# Fitting a nanobody to ClpS

How does one protein hold on to another when the surface on offer mixes oily side chains with charged ones? Covering the first can pay, while burying the second without a partner carries a cost. That is the problem at this largely helical site on ClpS, the ATP-dependent Clp protease adapter protein from Nitrobacter. The structures and outcomes here are all model predictions, and experiments might tell a different story.

The target sequence is: MSDIAVKPRTKAENKIERPRLYKVILHNDDFTPREFVVAVLMAEFNMTDGQAHKVMITADRLGSCVVGVFARDIAETKATRATDAGRSMGFPLLFTTEPEE

The starting binder, a nanobody, is: EVQLVESGGGLVQPGGSLRLSCTTSTSLFFIKNMGWYRQAPGKQRELVASITIGGTTDYADSMKGRFTISRDNARNTVFLEMNNLTTEDTAVYYCNADVLTPDLRFEDYWGQGTQVTVSS

Modelled complex:
Amino acid sequence: MSDIAVKPRTKAENKIERPRLYKVILHNDDFTPREFVVAVLMAEFNMTDGQAHKVMITADRLGSCVVGVFARDIAETKATRATDAGRSMGFPLLFTTEPEE
Amino acid sequence: EVQLVESGGGLVQPGGSLRLSCTTSTSLFFIKNMGWYRQAPGKQRELVASITIGGTTDYADSMKGRFTISRDNARNTVFLEMNNLTTEDTAVYYCNADVLTPDLRFEDYWGQGTQVTVSS
Repeated sequence: MSDIAVKPRTKAENKIERPRLYKVILHNDDFTPREFVVAVLMAEFNMTDGQAHKVMITADRLGSCVVGVFARDIAETKATRATDAGRSMGFPLLFTTEPEE
Repeated sequence: EVQLVESGGGLVQPGGSLRLSCTTSTSLFFIKNMGWYRQAPGKQRELVASITIGGTTDYADSMKGRFTISRDNARNTVFLEMNNLTTEDTAVYYCNADVLTPDLRFEDYWGQGTQVTVSS
């Protein structure tokens, strides 16, 4: 173990790293103000105002909308923070995670 | 940066009424709790009334029945209606807000205060 040469990985060669990815999903509710949902999407998921409005409209129409795909720990952190922002304000705002296939 | 601007203070006779206003530079939908504190000369700052985003109100015991806090989301304004004022109500009244900032953290903001003087 004393003479291990460390070689940086190159883009082209020997290793494909495929992190397990998780969807973050916004669930529709009738009580969270629209401008609050937009603000959370912009702040936590780096959306533009237009992107956030489209997500909100999709969730309203279909019941839910995927807002991003991330590594597990990042997805769980973002969903928890976004949900907690709503909870702290008394809103039933809900973001969940699930594996991407 | 969030700004809170108080108005409506002034001189009033005992038994009179005043309406204080606090206007914010941000939507009230980002303010978890907002309210009024007062500080009389030589005394500590004390809660007068507060209102949550959900409309739940809290009043100091000595203010119940005389003071009413309310909010107008369209104008980004919280009001304090003060009735049956006495000389004991003379103080600087400060607006306070617990605001959700763009980085999803809560921060405390204060106005500069408005003087209420109850005197004959």

Residues are numbered sequentially along each chain, not by an antibody scheme, and CDR1 to CDR3 are the nanobody's binding loops. Every mutation is in the nanobody. Each design is built on the best design so far, compared with it, and carried forward only if it does better.

## p.Phe30Ile, p.Lys32Glu and p.Leu104Lys

In CDR1, Phe30 rests on the target's Phe36 and Ala39, and Lys32 on its Met89. In CDR3, Leu104 meets the target's Ala43 and Glu44. Do these mutations make the binder less effective?

Yes, far less effective, by prediction, and its position on the target becomes uncertain. Reshaping one contact, reversing a charge and charging an oily position could each do harm, so none can be singled out.

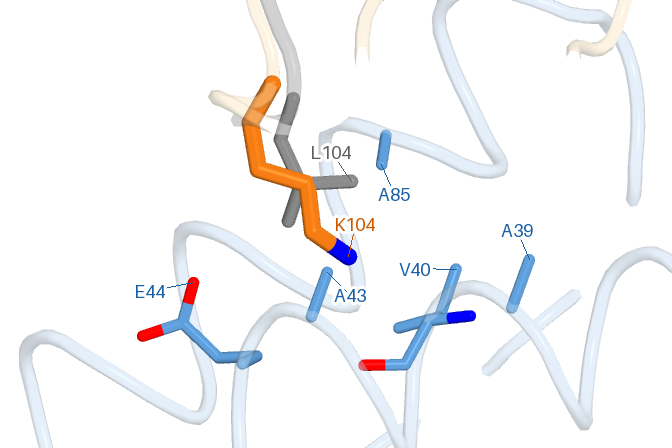
The variant with p.Leu104Lys is laid onto the earlier pose near the target's Val40, Ala43 and Glu44, with the old side chain gray, the new one orange and target residues blue. Dashes in these pictures mark polar contacts in a single prediction; the description keeps to bonds found in a majority of the models.

## p.Phe29Lys

Phe29 in CDR1 lies against the target's Pro33 and Glu35. Does a lysine here retain, exceed or fall short of the starting design's binding?

It is predicted to fall short, with no reliable binding arrangement. Lysine might seem a natural partner for glutamate, but it probably cannot replace a flat ring stacked against proline.

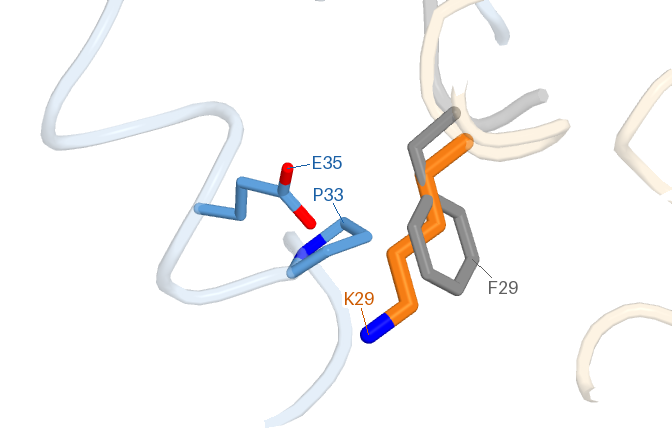
The mutation p.Phe29Lys is shown beside the target's Pro33 and Glu35.

## p.Phe106Asn

Phe106 in CDR3 covers the target's Ser88 and Met89. In short, what is the expected effect of asparagine?

It is expected to diminish binding, and the model cannot place the nanobody with confidence. A small polar amide is probably poor cover for methionine's oily side chain.

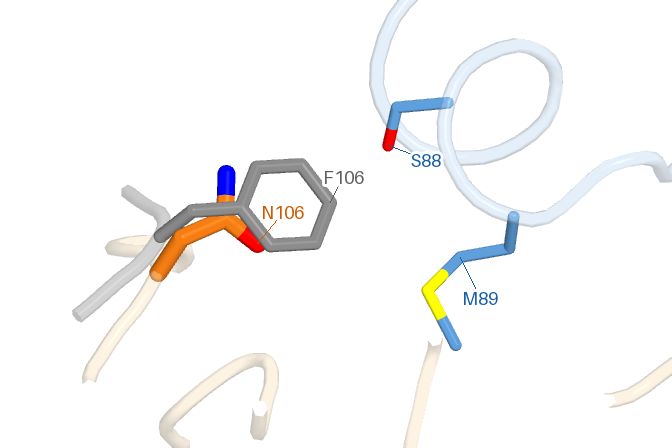
The target's Ser88 and Met89 appear with p.Phe106Asn.

## p.Phe30Leu

If Phe30, which sits on the target's Phe36 and Ala39, becomes leucine, does binding suffer?

No, predicted binding improves, and this becomes the best design so far. Leu30 keeps the same partners. Elsewhere, Leu104 gains the target's Val40, while Phe106 loses its Ser88. A smaller, still hydrophobic side chain may let the nanobody settle more comfortably against the helix.

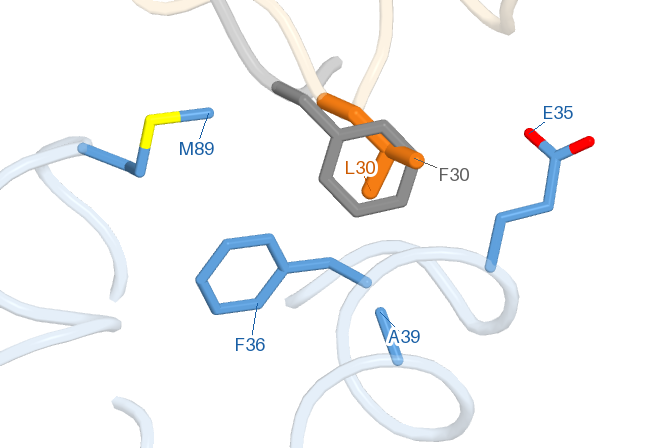
The mutation p.Phe30Leu is shown near the target's Phe36 and Ala39.

## p.Ile31Leu, p.Leu100Gly and p.Leu104Ile

Ile31 in CDR1 only grazes the target's Met89. In CDR3, Leu100 leans on the target's Phe36, and Leu104 on its Val40, Ala43 and Glu44. Could these mutations cost the binder some grip?

Yes, the predicted grip loosens greatly, and no dependable pose emerges. Glycine removes a packing side chain and makes the loop floppier, which makes it a suspect, but the two changes in branching may also matter.

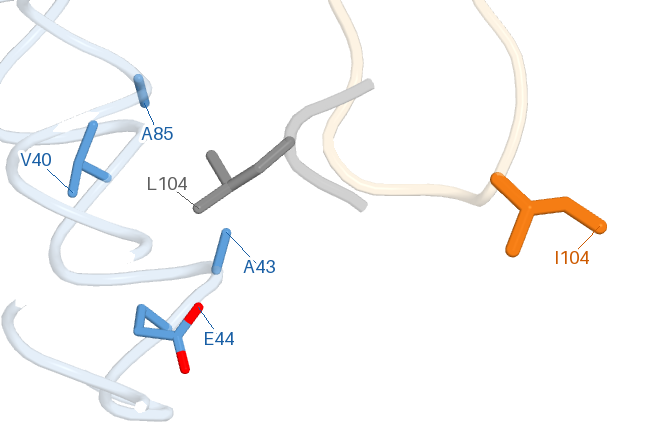
The variant with p.Leu104Ile is laid onto the earlier pose by the target's Val40, Ala43 and Glu44.

## p.Leu30Phe, p.Leu100Ile and p.Phe106Leu

Leu30 contacts the target's Phe36 and Ala39, Leu100 shares that Phe36, and Phe106 touches the target's Met89. Is this set an upgrade?

No, it is a large predicted downgrade, with the docking left in doubt. Every replacement is hydrophobic, so shape seems to matter as well as oiliness. Phenylalanine has already done less well at position 30, but the other mutations' shares are unknown.

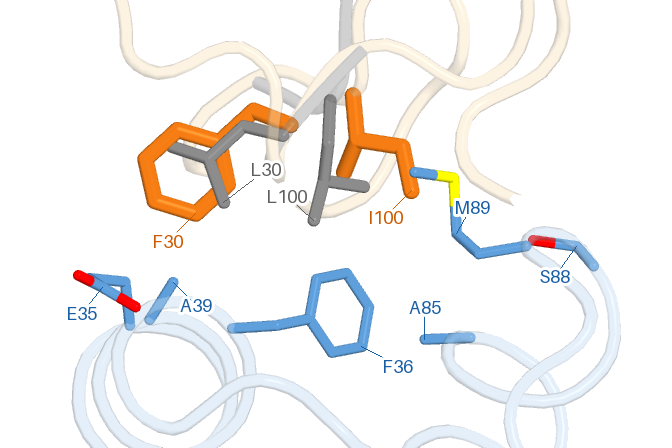
The mutations p.Leu30Phe and p.Leu100Ile appear with the target's Phe36, Ala39 and Met89.

## p.Ser27Asp, p.Phe29Tyr and p.Ile31Glu

All three lie in CDR1. Ser27, initially hydrogen-bonded to the target's Glu35, now just brushes it. Phe29 rests on the target's Pro33 and Glu35, and Ile31 skims its Met89. Do these mutations leave the binder less effective?

Yes, much less effective in the prediction, which finds no convincing complex. Added negative charge near the target's Glu35 may be repelled, though the tyrosine's effect cannot be separated out.

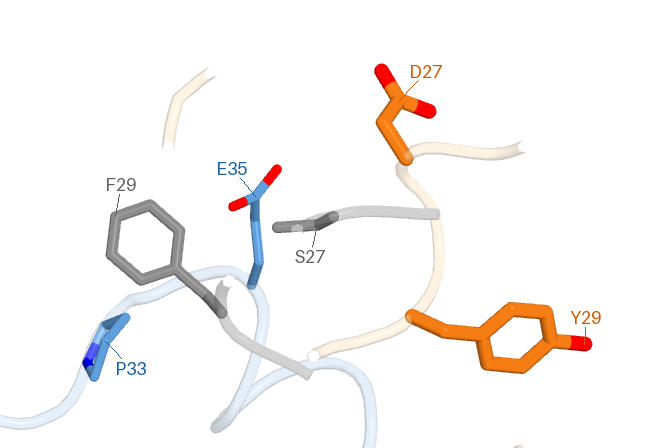
The variant with p.Phe29Tyr and p.Ser27Asp is laid onto the earlier pose by the target's Pro33 and Glu35.

## p.Ser27Thr

Ser27 makes only glancing contact with the target's Glu35. Does threonine match, beat or trail the best design so far?

Predicted binding trails far behind, and the pose is uncertain. So faint a contact does not explain the loss. Threonine keeps the hydroxyl, but its extra methyl group may disturb the loop's shape.

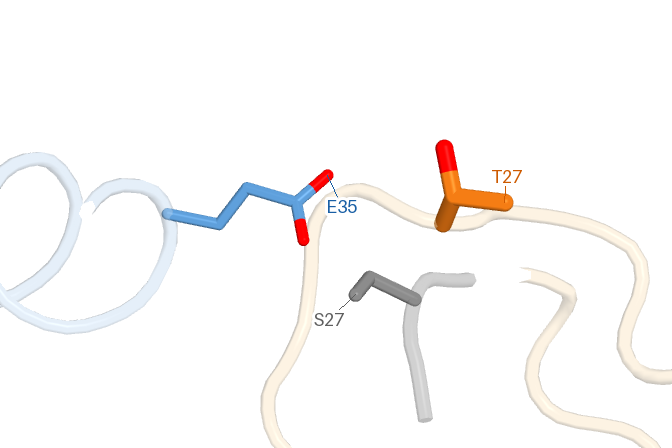
The mutation p.Ser27Thr is laid onto the earlier pose beside the target's Glu35.

## p.Ile53Val

Ile53 in CDR2 nestles against the target's Met89 and Phe91. Briefly, what should we expect from valine?

It is expected to enhance binding, and Val53 is carried forward. It keeps both partners with one carbon fewer, which suggests a snug spot where isoleucine is a little too long.

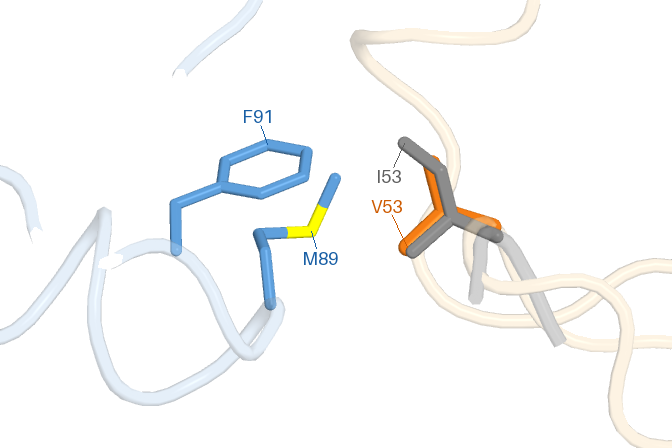
The target's Met89 and Phe91 are drawn with p.Ile53Val.

## p.Leu100Tyr, p.Pro102Met and p.Phe106Val

Within CDR3, Leu100 lies on the target's Phe36, Pro102 scarcely reaches its Ala43, and Phe106 meets its Met89. If all three change, does binding suffer?

Yes, predicted binding suffers badly, and the nanobody has no clear placement. Enlarging one contact, shrinking another and removing proline's stiffness may together distort the loop.

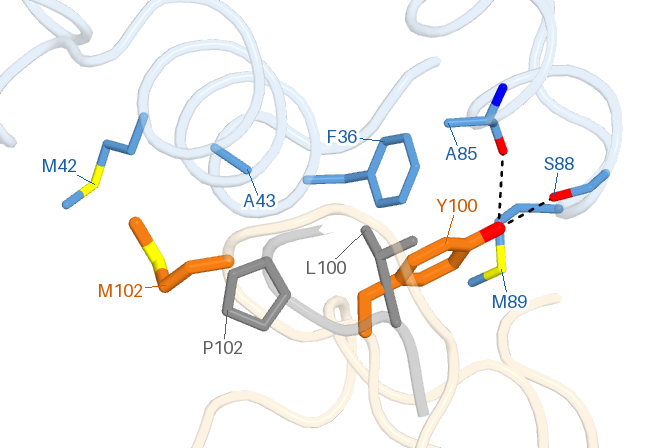
The mutations p.Leu100Tyr and p.Pro102Met are shown with the target's Phe36, Ala43 and Met89.

## p.Leu104Phe

Leu104 sits against the target's Val40, Ala43 and Glu44. Could phenylalanine cost the binder some of its hold?

No, the predicted hold tightens greatly, giving a new best design so far. Phe104 keeps those partners and also reaches the target's Arg81 and Ala85. The ring probably fills a hollow between helices that leucine only partly occupies. Elsewhere, Lys32 gains a hydrogen bond to the backbone of the target's Ser88, and Leu100 now touches the target's Met89.

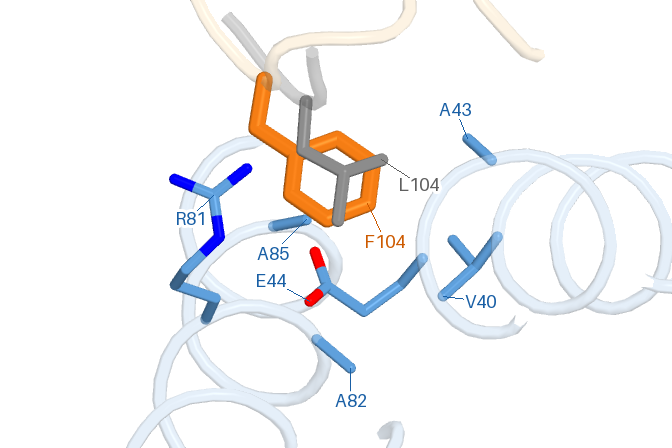
The mutation p.Leu104Phe appears among the target's Val40, Ala43, Glu44, Arg81 and Ala85.

## p.Leu100His

Leu100 now bridges the target's Phe36 and Met89. Is histidine an upgrade?

No, it is a steep predicted downgrade, without a trustworthy pose. Histidine's polar ring probably pays to shed water and finds little in return between these hydrophobic neighbors.

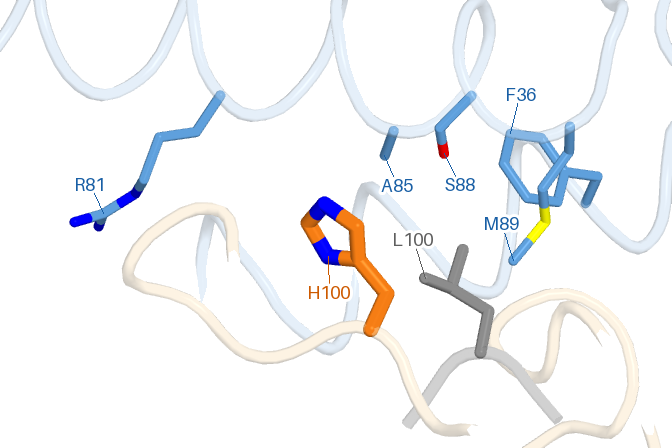
The mutation p.Leu100His is shown near the target's Phe36 and Met89.

## p.Asp103Tyr

Asp103 in CDR3 is at the fringe of the interface, just reaching the target's Arg81. Does tyrosine make the binder less effective?

Yes, it is predicted to be less effective. Tyr103 finds no lasting contact with the target. A weak attraction to the arginine may be lost, but the contacts leave the cause unclear.

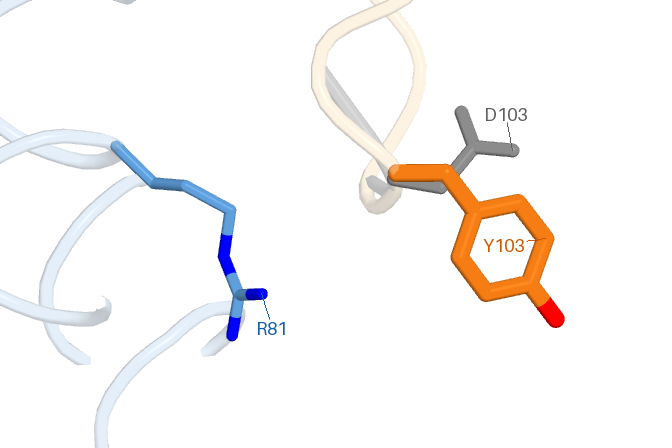
The target's Arg81 is drawn with p.Asp103Tyr.

## p.Leu30Tyr

Leu30 fits against the target's Phe36 and Ala39. Does tyrosine retain, exceed or fall short of the current binding?

It falls far short in the prediction, although Tyr30 touches the same residues. The contacts alone do not explain this. Since leucine also beats phenylalanine, a ring may be too bulky here, and the hydroxyl may add to the cost.

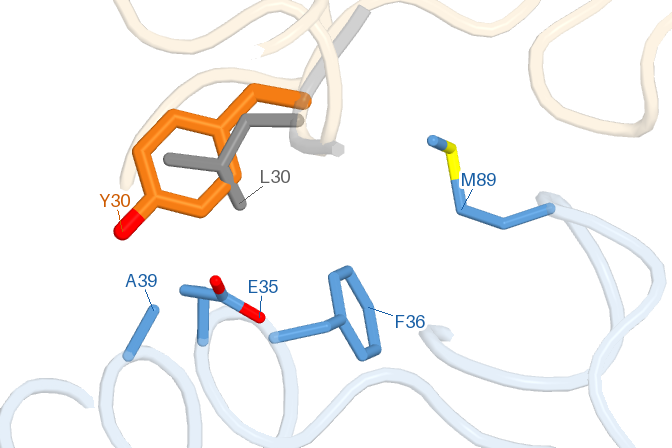
The mutation p.Leu30Tyr appears beside the target's Phe36 and Ala39.

## p.Phe104Asp

Phe104 reaches from the target's Val40, Ala43 and Glu44 across to its Arg81 and Ala85. What is aspartate expected to do?

It is expected to diminish binding sharply, and the model no longer settles on a complex. Although the target's Arg81 offers an opposite charge, aspartate probably leaves the hollow unfilled and may repel its Glu44.

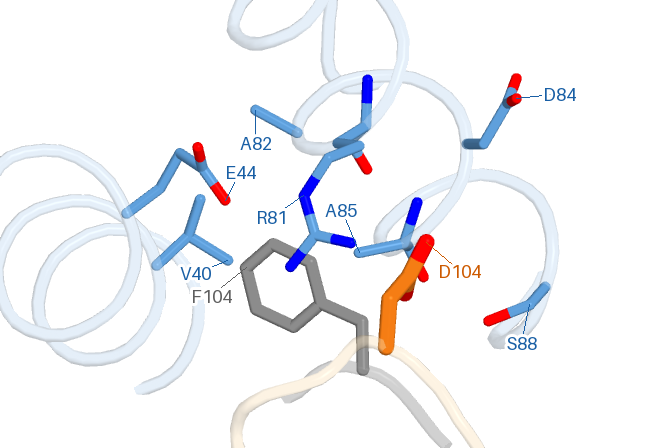
The variant with p.Phe104Asp is laid onto the earlier pose near the target's Val40, Glu44, Arg81 and Ala85.

## p.Leu30Gly

If glycine replaces Leu30, the partner of the target's Phe36 and Ala39, does binding suffer?

Yes, predicted binding suffers severely, and the pose becomes doubtful. Glycine has no side chain to pack and may loosen CDR1. Between rings and nothing at all, this position seems to prefer a medium hydrophobic residue.

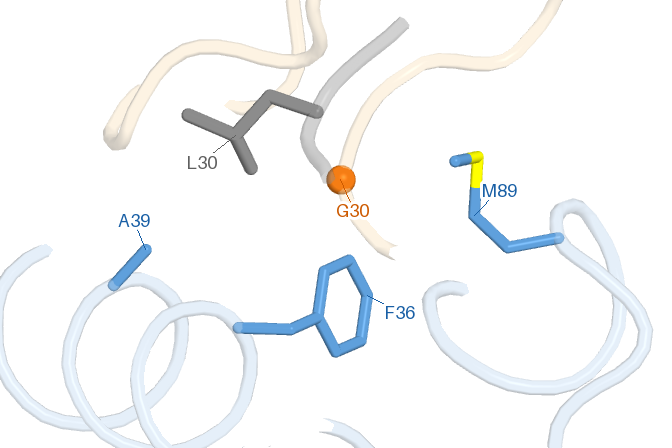
The mutation p.Leu30Gly is shown with the target's Phe36, Ala39 and Met89.

## p.Met34Ile, p.Gly54Lys and p.Arg105Glu

Met34 in CDR1, Gly54 in CDR2 and Arg105 in CDR3 have no persistent contact with the target. Could these mutations weaken the grip?

No, the predicted grip tightens, and all three are carried forward. Lys54 lies against the target's Gly90 and hydrogen-bonds to its backbone, which a glycine leaves accessible. That is a plausible source of the gain. Ile34 and Glu105 remain out of contact but may help indirectly, so the credit belongs to the set.

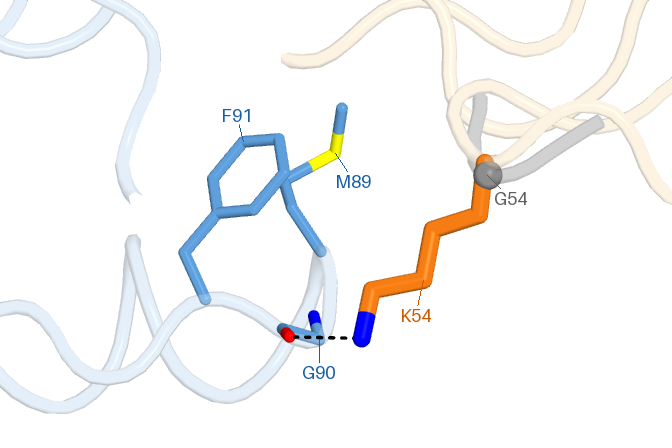
The mutation p.Gly54Lys appears by the target's Met89, Gly90 and Phe91.

## p.Ser27Asn, p.Lys54His and p.Asp103Trp

Ser27 is again hydrogen-bonded to the target's Glu35, Lys54 engages its Gly90, and Asp103 grazes its Arg81. Is this combination an upgrade?

No, more of a sidegrade: predicted binding is about the same, and the mutations are not kept. Asn27 only brushes the target's Glu35, and Trp103 only brushes its Arg81. His54 hydrogen-bonds to the backbone of the target's Met89 and rests on its Gly90 and Phe91. Gains and losses may cancel, or each change may matter little.

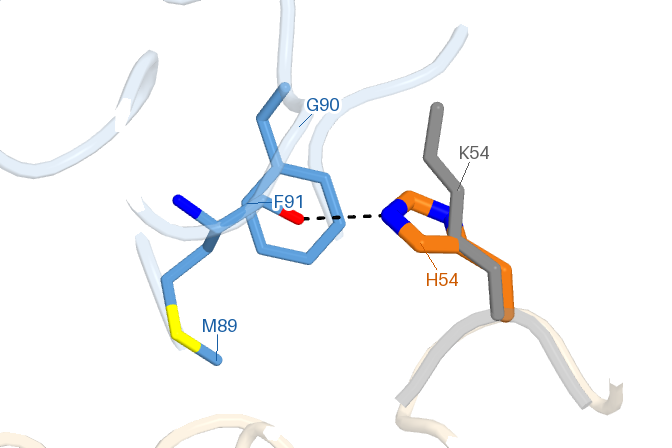
The target's Met89, Gly90 and Phe91 are drawn with p.Lys54His.

## p.Val53Ile

Val53 touches the target's Met89 and Phe91. Does restoring isoleucine make the binder less effective?

Yes, far less effective, according to the prediction. Ile53 keeps the target's Phe91 but loses its Met89. Leu100 loses that methionine too, and Ser27 loses its hydrogen bond to the target's Glu35. The extra carbon may nudge the whole nanobody out of position, consistent with the earlier preference for valine.

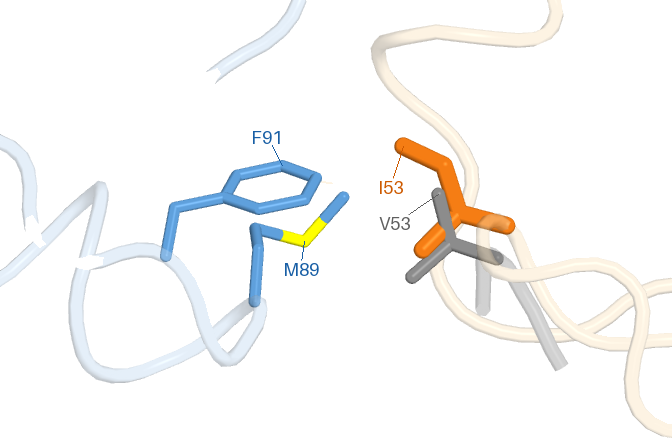
The mutation p.Val53Ile is shown beside the target's Met89 and Phe91.

## What this target wants from a binder

The best design overall carries p.Phe30Leu, p.Met34Ile, p.Ile53Val, p.Gly54Lys, p.Leu104Phe and p.Arg105Glu. It is predicted to bind far better than the starting nanobody, with a confidently modelled interface.

Its sequence is: EVQLVESGGGLVQPGGSLRLSCTTSTSLFLIKNIGWYRQAPGKQRELVASITVKGTTDYADSMKGRFTISRDNARNTVFLEMNNLTTEDTAVYYCNADVLTPDFEFEDYWGQGTQVTVSS

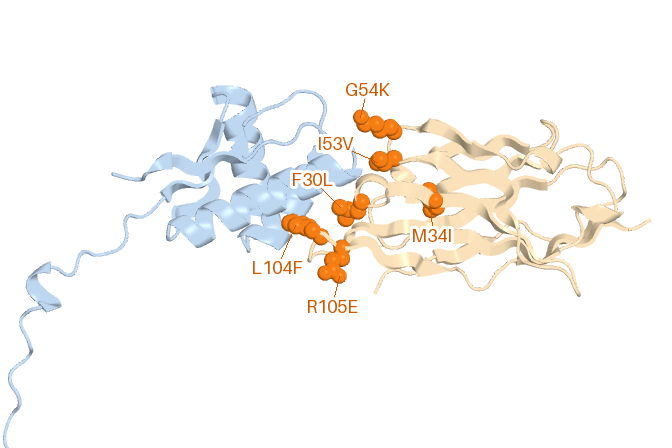
The whole final complex shows the target in pale blue and the binder in pale orange, with side chains that differ from the start as orange spheres.

The predictions favor hydrophobic side chains sized to each spot. The binder's position 104 does best with phenylalanine, spanning the target's Val40, Ala43, Glu44, Arg81 and Ala85. Position 30 prefers leucine against the target's Phe36 and Ala39, and position 53 prefers valine against its Met89 and Phe91. The binder's Phe29 on the target's Pro33, Leu100 across its Phe36 and Met89, and Phe106 on its Ser88 and Met89 are all worth keeping.

Around this core, the favored design places hydrogen bonds from Ser27 to the target's Glu35, and from Lys32 and Lys54 to the backbone of its Ser88 and Gly90, though none is shown to be essential by itself.

The predictions argue against charged or polar replacements at the binder's positions 29, 100, 104 and 106, against rings or glycine at 30, and against tyrosine at 103. They also discourage threonine at 27 and isoleucine at 53, where a single extra carbon is enough to weaken modelled binding greatly.